User: The target is a GRF-like zinc ribbon domain-containing protein from Pleosporales, possibly just one domain of it. The site spans strands bearing aromatic side chains and loops rich in arginine. The binder is a nanobody.

Target sequence: MTTSSTPAYPSRCRRCDSRVTLMFTRSNNRIGNAGRPYYKCLTCTKFLCFADSRGLDPSNPLCSCGIPSRRQISGPARCVPRGLHYVCSQGGCSFYSPMHGDYGQISLDEEIASLFIQLSFI

Starting nanobody: QVQLVESGGGSVQAGGSLRLSCAASGYTLSTNVVGWFRQAPGKEREGVAALDGGDGSTYYADSVKGRFTVSLDNAKNTVYLQMNSLKPEDTALYYCAATDTRGYDYEDADFYTYWGQGTQVTVSA

Modelled complex:
Amino acid sequence: MTTSSTPAYPSRCRRCDSRVTLMFTRSNNRIGNAGRPYYKCLTCTKFLCFADSRGLDPSNPLCSCGIPSRRQISGPARCVPRGLHYVCSQGGCSFYSPMHGDYGQISLDEEIASLFIQLSFI
Amino acid sequence: QVQLVESGGGSVQAGGSLRLSCAASGYTLSTNVVGWFRQAPGKEREGVAALDGGDGSTYYADSVKGRFTVSLDNAKNTVYLQMNSLKPEDTALYYCAATDTRGYDYEDADFYTYWGQGTQVTVSA
Repeated sequence: MTTSSTPAYPSRCRRCDSRVTLMFTRSNNRIGNAGRPYYKCLTCTKFLCFADSRGLDPSNPLCSCGIPSRRQISGPARCVPRGLHYVCSQGGCSFYSPMHGDYGQISLDEEIASLFIQLSFI
Repeated sequence: QVQLVESGGGSVQAGGSLRLSCAASGYTLSTNVVGWFRQAPGKEREGVAALDGGDGSTYYADSVKGRFTVSLDNAKNTVYLQMNSLKPEDTALYYCAATDTRGYDYEDADFYTYWGQGTQVTVSA
């Protein structure tokens, strides 16, 4: 079977036990996140995780929850613009790990970042 | 319980300055992301500026770059938005917001968990 399943996500908010709600990011988001599906607890107003498979890979580092993390790219305002990093894939912890190469955090130029978004690498 | 309280809003003439404050209780700003948003009448809420207290990264909307500066006072657990060279287009209700959700677009309100009640800024021509 080759189908990619929806990533496992919390069906309920860990803080208040309310059901989570599928939402979509605003159309003016940058770096390929416009209109992107995600799960949120409306009771706690807490963003949990994206609801797609972008950036997911079983070989990614484990987050503090013990599950493979999601690979992402930072925005232009970060210390390393378009820097690659990993976050918790299910919104269960605050794991954040920059992806390092020989000269510090790996950064993608805009053309490569666009390609990685097309391929769902980020 | 987390609480964010904005202050420092008011009325000024174009070209003037204001400094907004956002004091936090029940939440440590220095290890989290704090953002400033604004909403003008009849418009959608928009991200204005943000600070990641953990690594010092900042974000500014293009419309405010060079005029607005965000900063953090750890001892007071308070973030500031210094607004210089104000224009009538800056008239809006300004909100402070915070999140521990890192690695996402700082201008997107969808990633922020805690919100203040807002402080009004009015800039007359």

How should I read the comparisons?

Expert: All structures and binding outcomes here are predictions drawn from a modelled interface, not measurements. Each mutant is compared with the parent sequence, meaning the best design so far. Numbering runs sequentially along each chain, not by an antibody scheme, and residues are the nanobody's unless marked as the target's.

User: Tyr112 in CDR3 only grazes target Lys40 and Thr45. Any binding penalty from asparagine in place of Tyr112?

Expert: Yes, a large predicted penalty. The mutant cannot be placed on the target with confidence. Such faint contacts don't explain that, though the tyrosine may support the shape of CDR3.

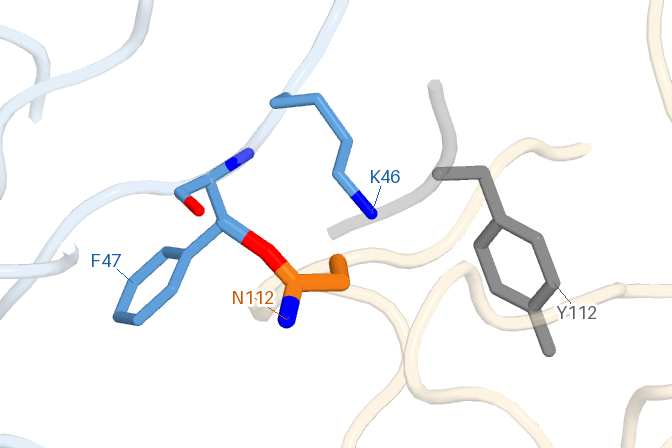
Asparagine in place of Tyr112, with the old side chain gray, the new one orange, and target Lys46 and Phe47 blue. Here and below, any dashes link polar atoms that lie close in one sampled model; the text counts only contacts that most of the models share.

User: Asp52 in CDR2 forms a salt bridge with target Arg78. Should lysine in place of Asp52 go into the affinity-maturation round?

Expert: No; it is predicted to undermine binding. The lysine finds no steady partner, and Asp55 and Ser57 also lose contacts with target Arg78. A positive charge probably disrupts the acidic patch holding that arginine.

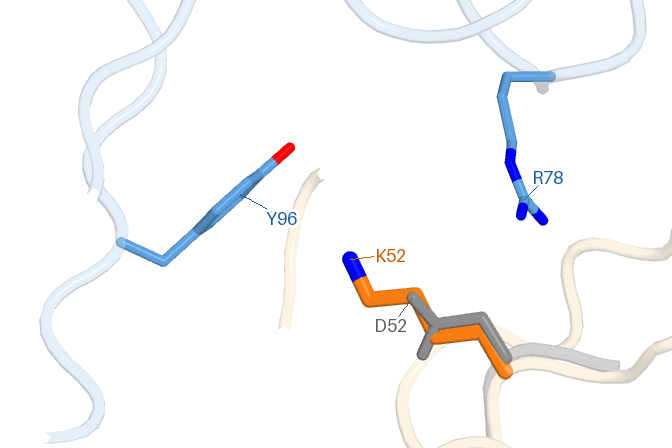
Lysine in place of Asp52, with target Arg78 and Tyr96.

User: Ser57 in CDR2 rests against target Arg78 and hydrogen-bonds to the backbone of target Cys79. Good or bad for binding: arginine in place of Ser57?

Expert: Bad, by the prediction. Arg57 hydrogen-bonds to target Gln105, but Asp52 and Asp55 both lose their salt bridges to target Arg78. Repulsion between the arginines is a likely cause.

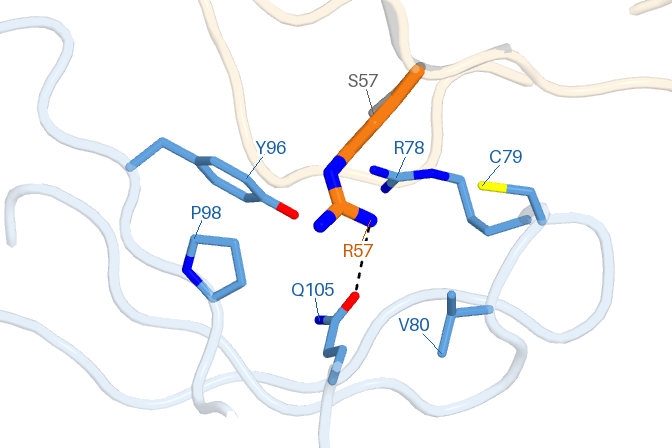
Arginine in place of Ser57, with the old binder overlaid on the new pose and target Arg78, Cys79 and Gln105 shown.

User: Gly103 in CDR3 makes a backbone hydrogen bond to target His85. Any penalty from aspartate in place of Gly103?

Expert: Yes, modelled binding is weaker. The aspartate lies against target Ser74, His85 and Tyr96 and forms a salt bridge with target Arg78, while framework Glu44 loses its bridge to target Arg26. The local contacts don't explain the decline; perhaps a side chain here strains the loop.

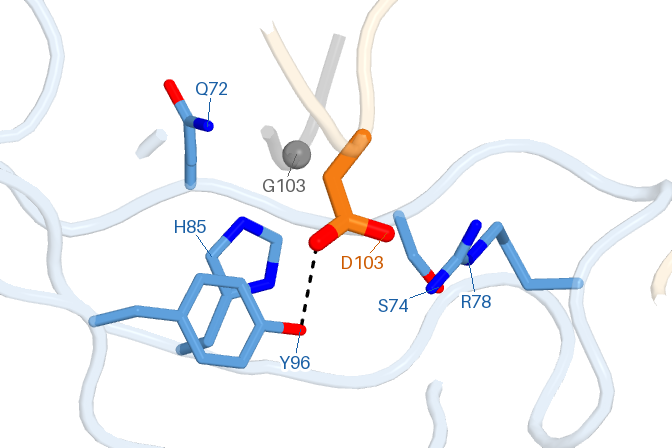
Aspartate in place of Gly103, with target Ser74, Arg78, His85 and Tyr96.

User: Back to the serine touching target Arg78 and Cys79. Should aspartate in place of Ser57 go into the maturation round?

Expert: Yes; it is predicted to boost binding, and it joins the parent sequence. Asp57 keeps the hydrogen bond to target Cys79, nestles against it, and takes over the salt bridge to target Arg78 from Asp52 and Asp55. Tyr104 also gains contact with target Val87. Position 57 seems a well-placed spot for negative charge.

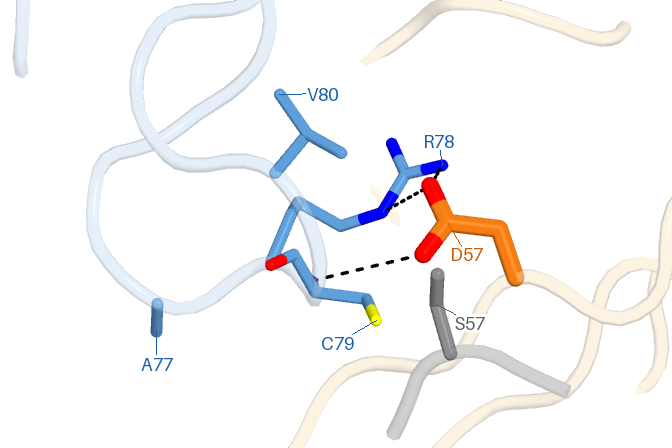
Aspartate in place of Ser57, with target Arg78 and Cys79.

User: Its neighbour Thr58 just brushes target Ala77, Arg78 and Cys79. Good or bad: proline in place of Thr58?

Expert: Bad for predicted binding. Proline still skims target Ala77 and Arg78, and CDR3 even gains contacts, so these offer little explanation. The ring may distort the backbone beside Asp57.

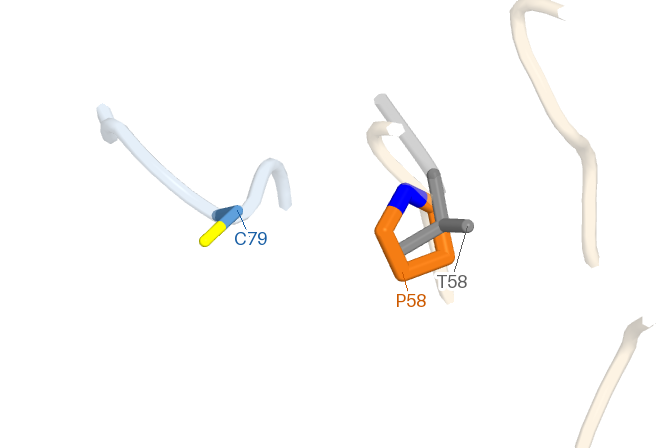
Proline in place of Thr58, with target Cys79.

User: Asp57 holds target Arg78 and Cys79, and Tyr106 in CDR3 leans on the same arginine. Any penalty from asparagine in place of Asp57 together with valine in place of Tyr106?

Expert: Yes, a heavy one in the prediction. Asn57 keeps its contacts with target Cys79 but loses the salt bridge, which returns to Asp52, and Val106 scarcely reaches target Arg78. The lost charge, the shorter side chain or both could be responsible.

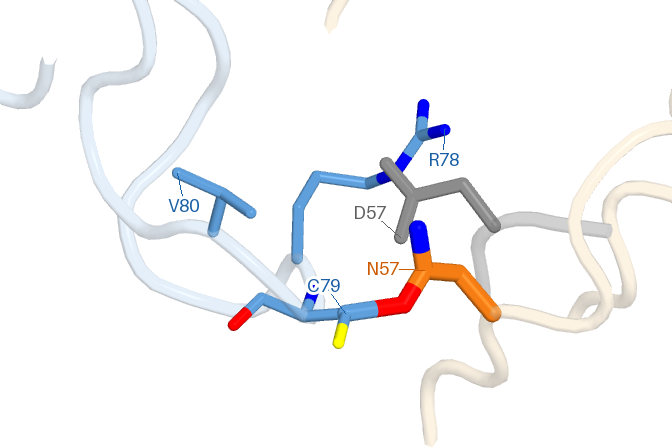
Asparagine in place of Asp57, with target Arg78, Cys79 and Val80.

User: Tyr106 still leans on target Arg78, while Asp110 in CDR3 touches target Tyr38 and makes a backbone hydrogen bond to target Lys40. Should leucine in place of Tyr106 and isoleucine in place of Asp110 go forward?

Expert: Yes; the pair improves computed binding, and both enter the parent sequence. Leu106 stays against target Arg78, Ile110 sits on target Tyr38, and Asp52 regains its salt bridge. Isoleucine plausibly suits an aromatic surface better than a charged group does, but neither mutation can be credited alone.

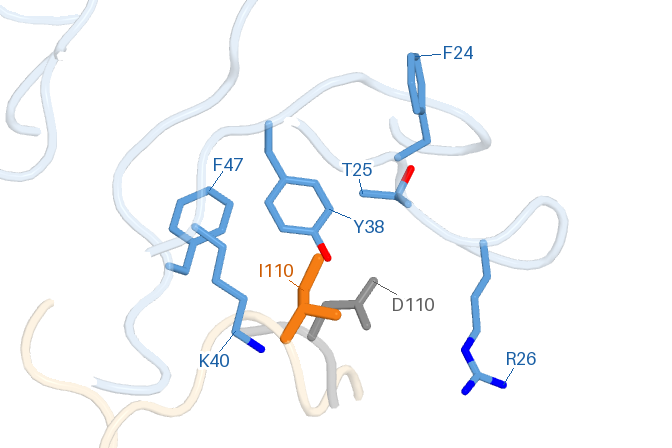
Isoleucine in place of Asp110, with target Tyr38, Lys40 and Phe47.

User: Arg102 in CDR3 lies against target Tyr96. Good or bad: proline in place of Arg102?

Expert: Bad, as modelled. Proline keeps that contact and adds target Ser94, so the contacts don't account for the result. It may restrict the backbone next to Gly103.

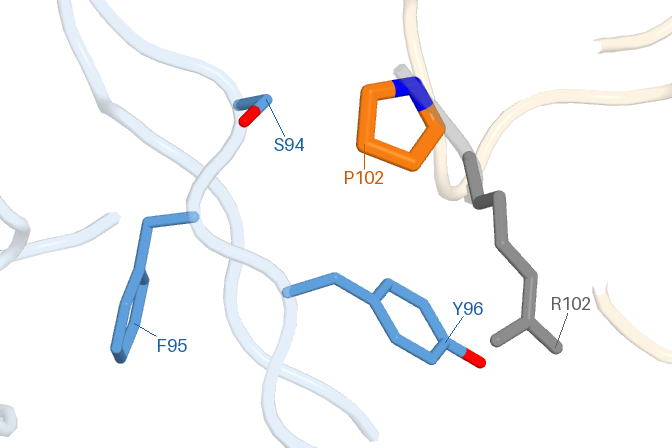
Proline in place of Arg102, with target Ser94, Phe95 and Tyr96.

User: Phe111 in CDR3 presses against target Phe47 and Phe50. Any penalty from tyrosine in place of Phe111?

Expert: None; it's a predicted bonus, and the parent sequence takes it up. Tyrosine keeps both aromatic contacts, and Ile110 now reaches target Phe47 too. No hydrogen bond from the hydroxyl to the target appears, so the gain may come from a snugger fit.

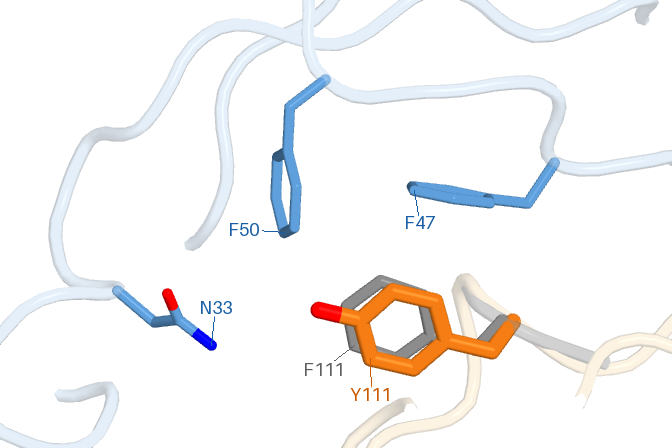
Tyrosine in place of Phe111, with target Asn33, Phe47 and Phe50.

User: Asp105 in CDR3 forms a salt bridge with target Arg30 and a hydrogen bond with target Asn33. Should tyrosine in place of Asp105 go into the maturation round?

Expert: No; it is expected to undermine binding severely. The ring settles against target Asn33, Ser74 and Gly75, but makes neither polar interaction. Glu107 pairs with target Arg30 instead, apparently an inadequate substitute.

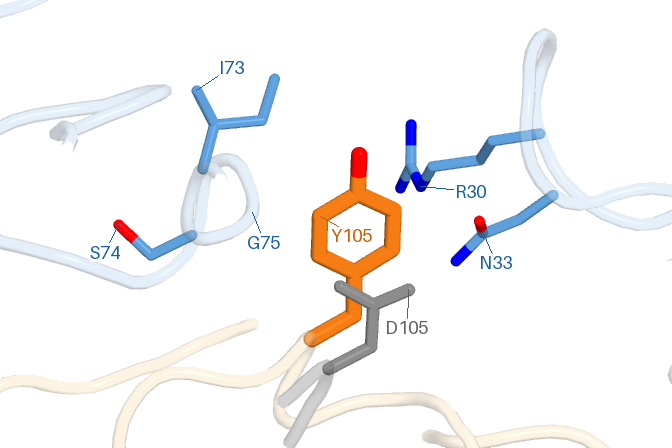
Tyrosine in place of Asp105, with target Arg30, Asn33, Ser74 and Gly75.

User: Tyr111 covers target Phe47 and Phe50, and Tyr114 at the end of CDR3 hydrogen-bonds to target Arg15. Good or bad: asparagine in place of Tyr111 with serine in place of Tyr114?

Expert: Very bad, by the prediction. Neither new residue holds a steady contact, the nanobody shifts, and Gly103 and Tyr104 lose contacts too. Small polar side chains probably cannot fill in for the rings, though the two effects can't be separated.

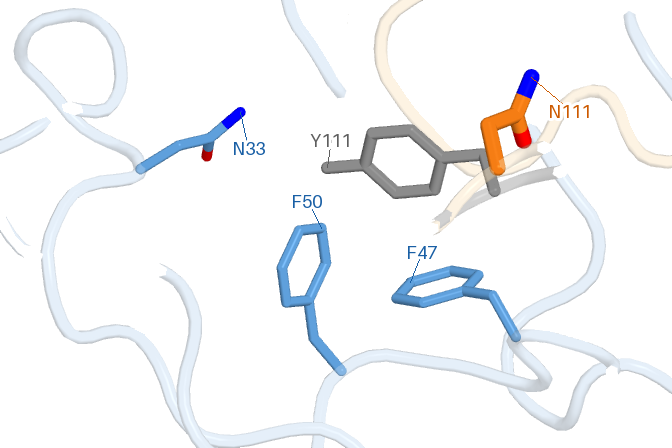
Asparagine in place of Tyr111, with target Asn33, Phe47 and Phe50.

User: The Gly103 backbone now hydrogen-bonds to target Gln72 and His85. Any penalty from asparagine in place of Gly103?

Expert: Yes, a large computed penalty. Asn103 has no stable partner, the pose moves, and Tyr104 comes off target Phe47 and Phe50. Since aspartate also fares worse, this position seems to need glycine's small size or backbone freedom.

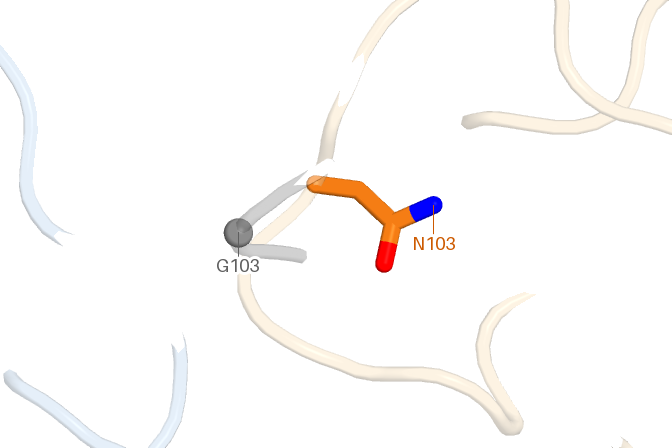
Asparagine in place of Gly103, with the old binder overlaid on the new pose and no target residue near enough to draw.

User: Tyr59 in CDR2 touches target Ala77, and Asp105 engages target Arg30 and Asn33. Should leucine in place of Tyr59 and asparagine in place of Asp105 go forward?

Expert: No; predicted binding falls sharply. Leu59 contacts target Ala77 and Arg78, but Asn105 only grazes target Ile31 and Asn33, and Asp52 loses its salt bridge. Losing the charge at 105 would fit both mutants there, although the leucine may contribute.

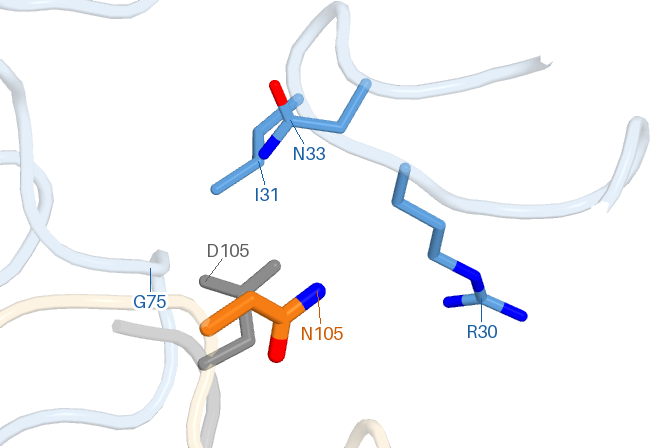
Asparagine in place of Asp105, with target Arg30, Ile31 and Asn33.

User: Tyr104 in CDR3 sits among target Phe47, Phe50, Gln72 and Val87. Good or bad: arginine in place of Tyr104?

Expert: Very bad for modelled binding. Arg104 hydrogen-bonds with target Gln72, Ile73 and Arg78, but gives up the phenylalanines and the valine. A charged group seems poorly suited to this largely hydrophobic patch.

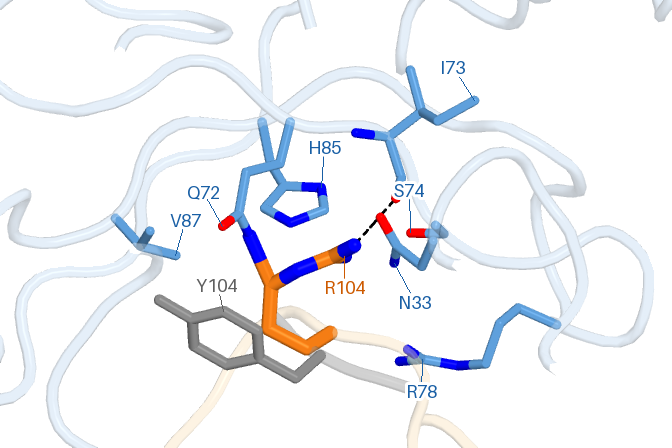
Arginine in place of Tyr104, with target Gln72, Ile73, Arg78 and Val87.

User: At that same patch, any penalty from methionine in place of Tyr104?

Expert: Yes, a predicted penalty, though smaller than arginine's. Met104 makes a backbone hydrogen bond to target Arg78 but loses the tyrosine's packing. Hydrophobicity alone appears insufficient without the broad, flat ring.

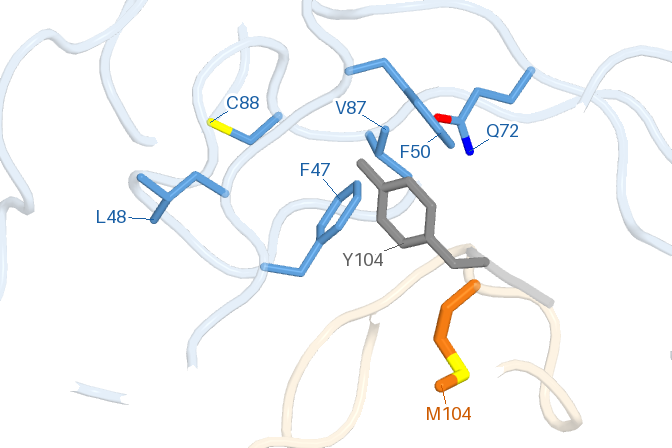
Methionine in place of Tyr104, with target Phe47, Phe50, Gln72 and Val87.

User: Asp55 in CDR2 now makes only glancing contact with target Arg78. Should proline in place of Asp55 go into the maturation round?

Expert: Optional; predicted binding is about the same, and the parent sequence keeps aspartate. Proline touches the arginine just as lightly. With Asp52 and Asp57 supplying the salt bridges, this charge seems dispensable.

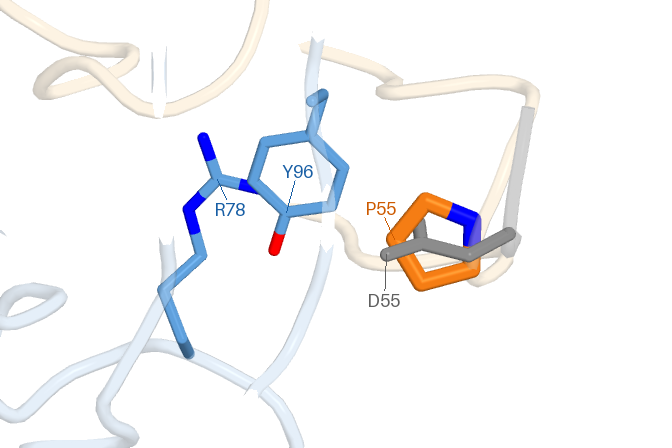
Proline in place of Asp55, with target Arg78 and Tyr96.

User: Which design comes out best overall?

Expert: The one with aspartate in place of Ser57, leucine in place of Tyr106, isoleucine in place of Asp110 and tyrosine in place of Phe111. It is predicted to bind far better than the starting nanobody, with a confidently modelled interface.

Final sequence: QVQLVESGGGSVQAGGSLRLSCAASGYTLSTNVVGWFRQAPGKEREGVAALDGGDGDTYYADSVKGRFTVSLDNAKNTVYLQMNSLKPEDTALYYCAATDTRGYDLEDAIYYTYWGQGTQVTVSA

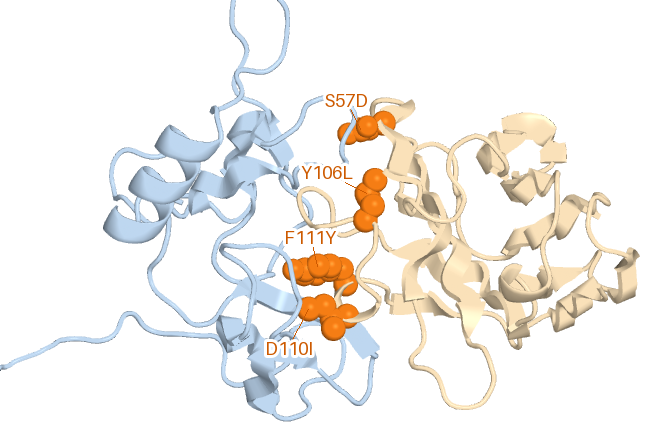
The final complex, with the target pale blue, the nanobody pale orange and the side chains that differ from the start as orange spheres.

User: What does this target want from a binder?

Expert: The predictions favor aromatic rings at 104 and 111 against target Phe47 and Phe50, with glycine at 103 offering its backbone to target Gln72 and His85. Around that core they favor acids facing arginines: Asp52 and Asp57 at target Arg78, and Asp105 at target Arg30. Hydrophobic Leu106 and Ile110, on target Arg78 and Tyr38 respectively, are favored as a pair.

They argue against positive charge at 52 or 57, proline at 58 or 102, a side chain at 103, and loss of the charge at 105. They also favor keeping the CDR3 tyrosines of the final design, including Tyr112, which appears to matter despite making little contact with the target.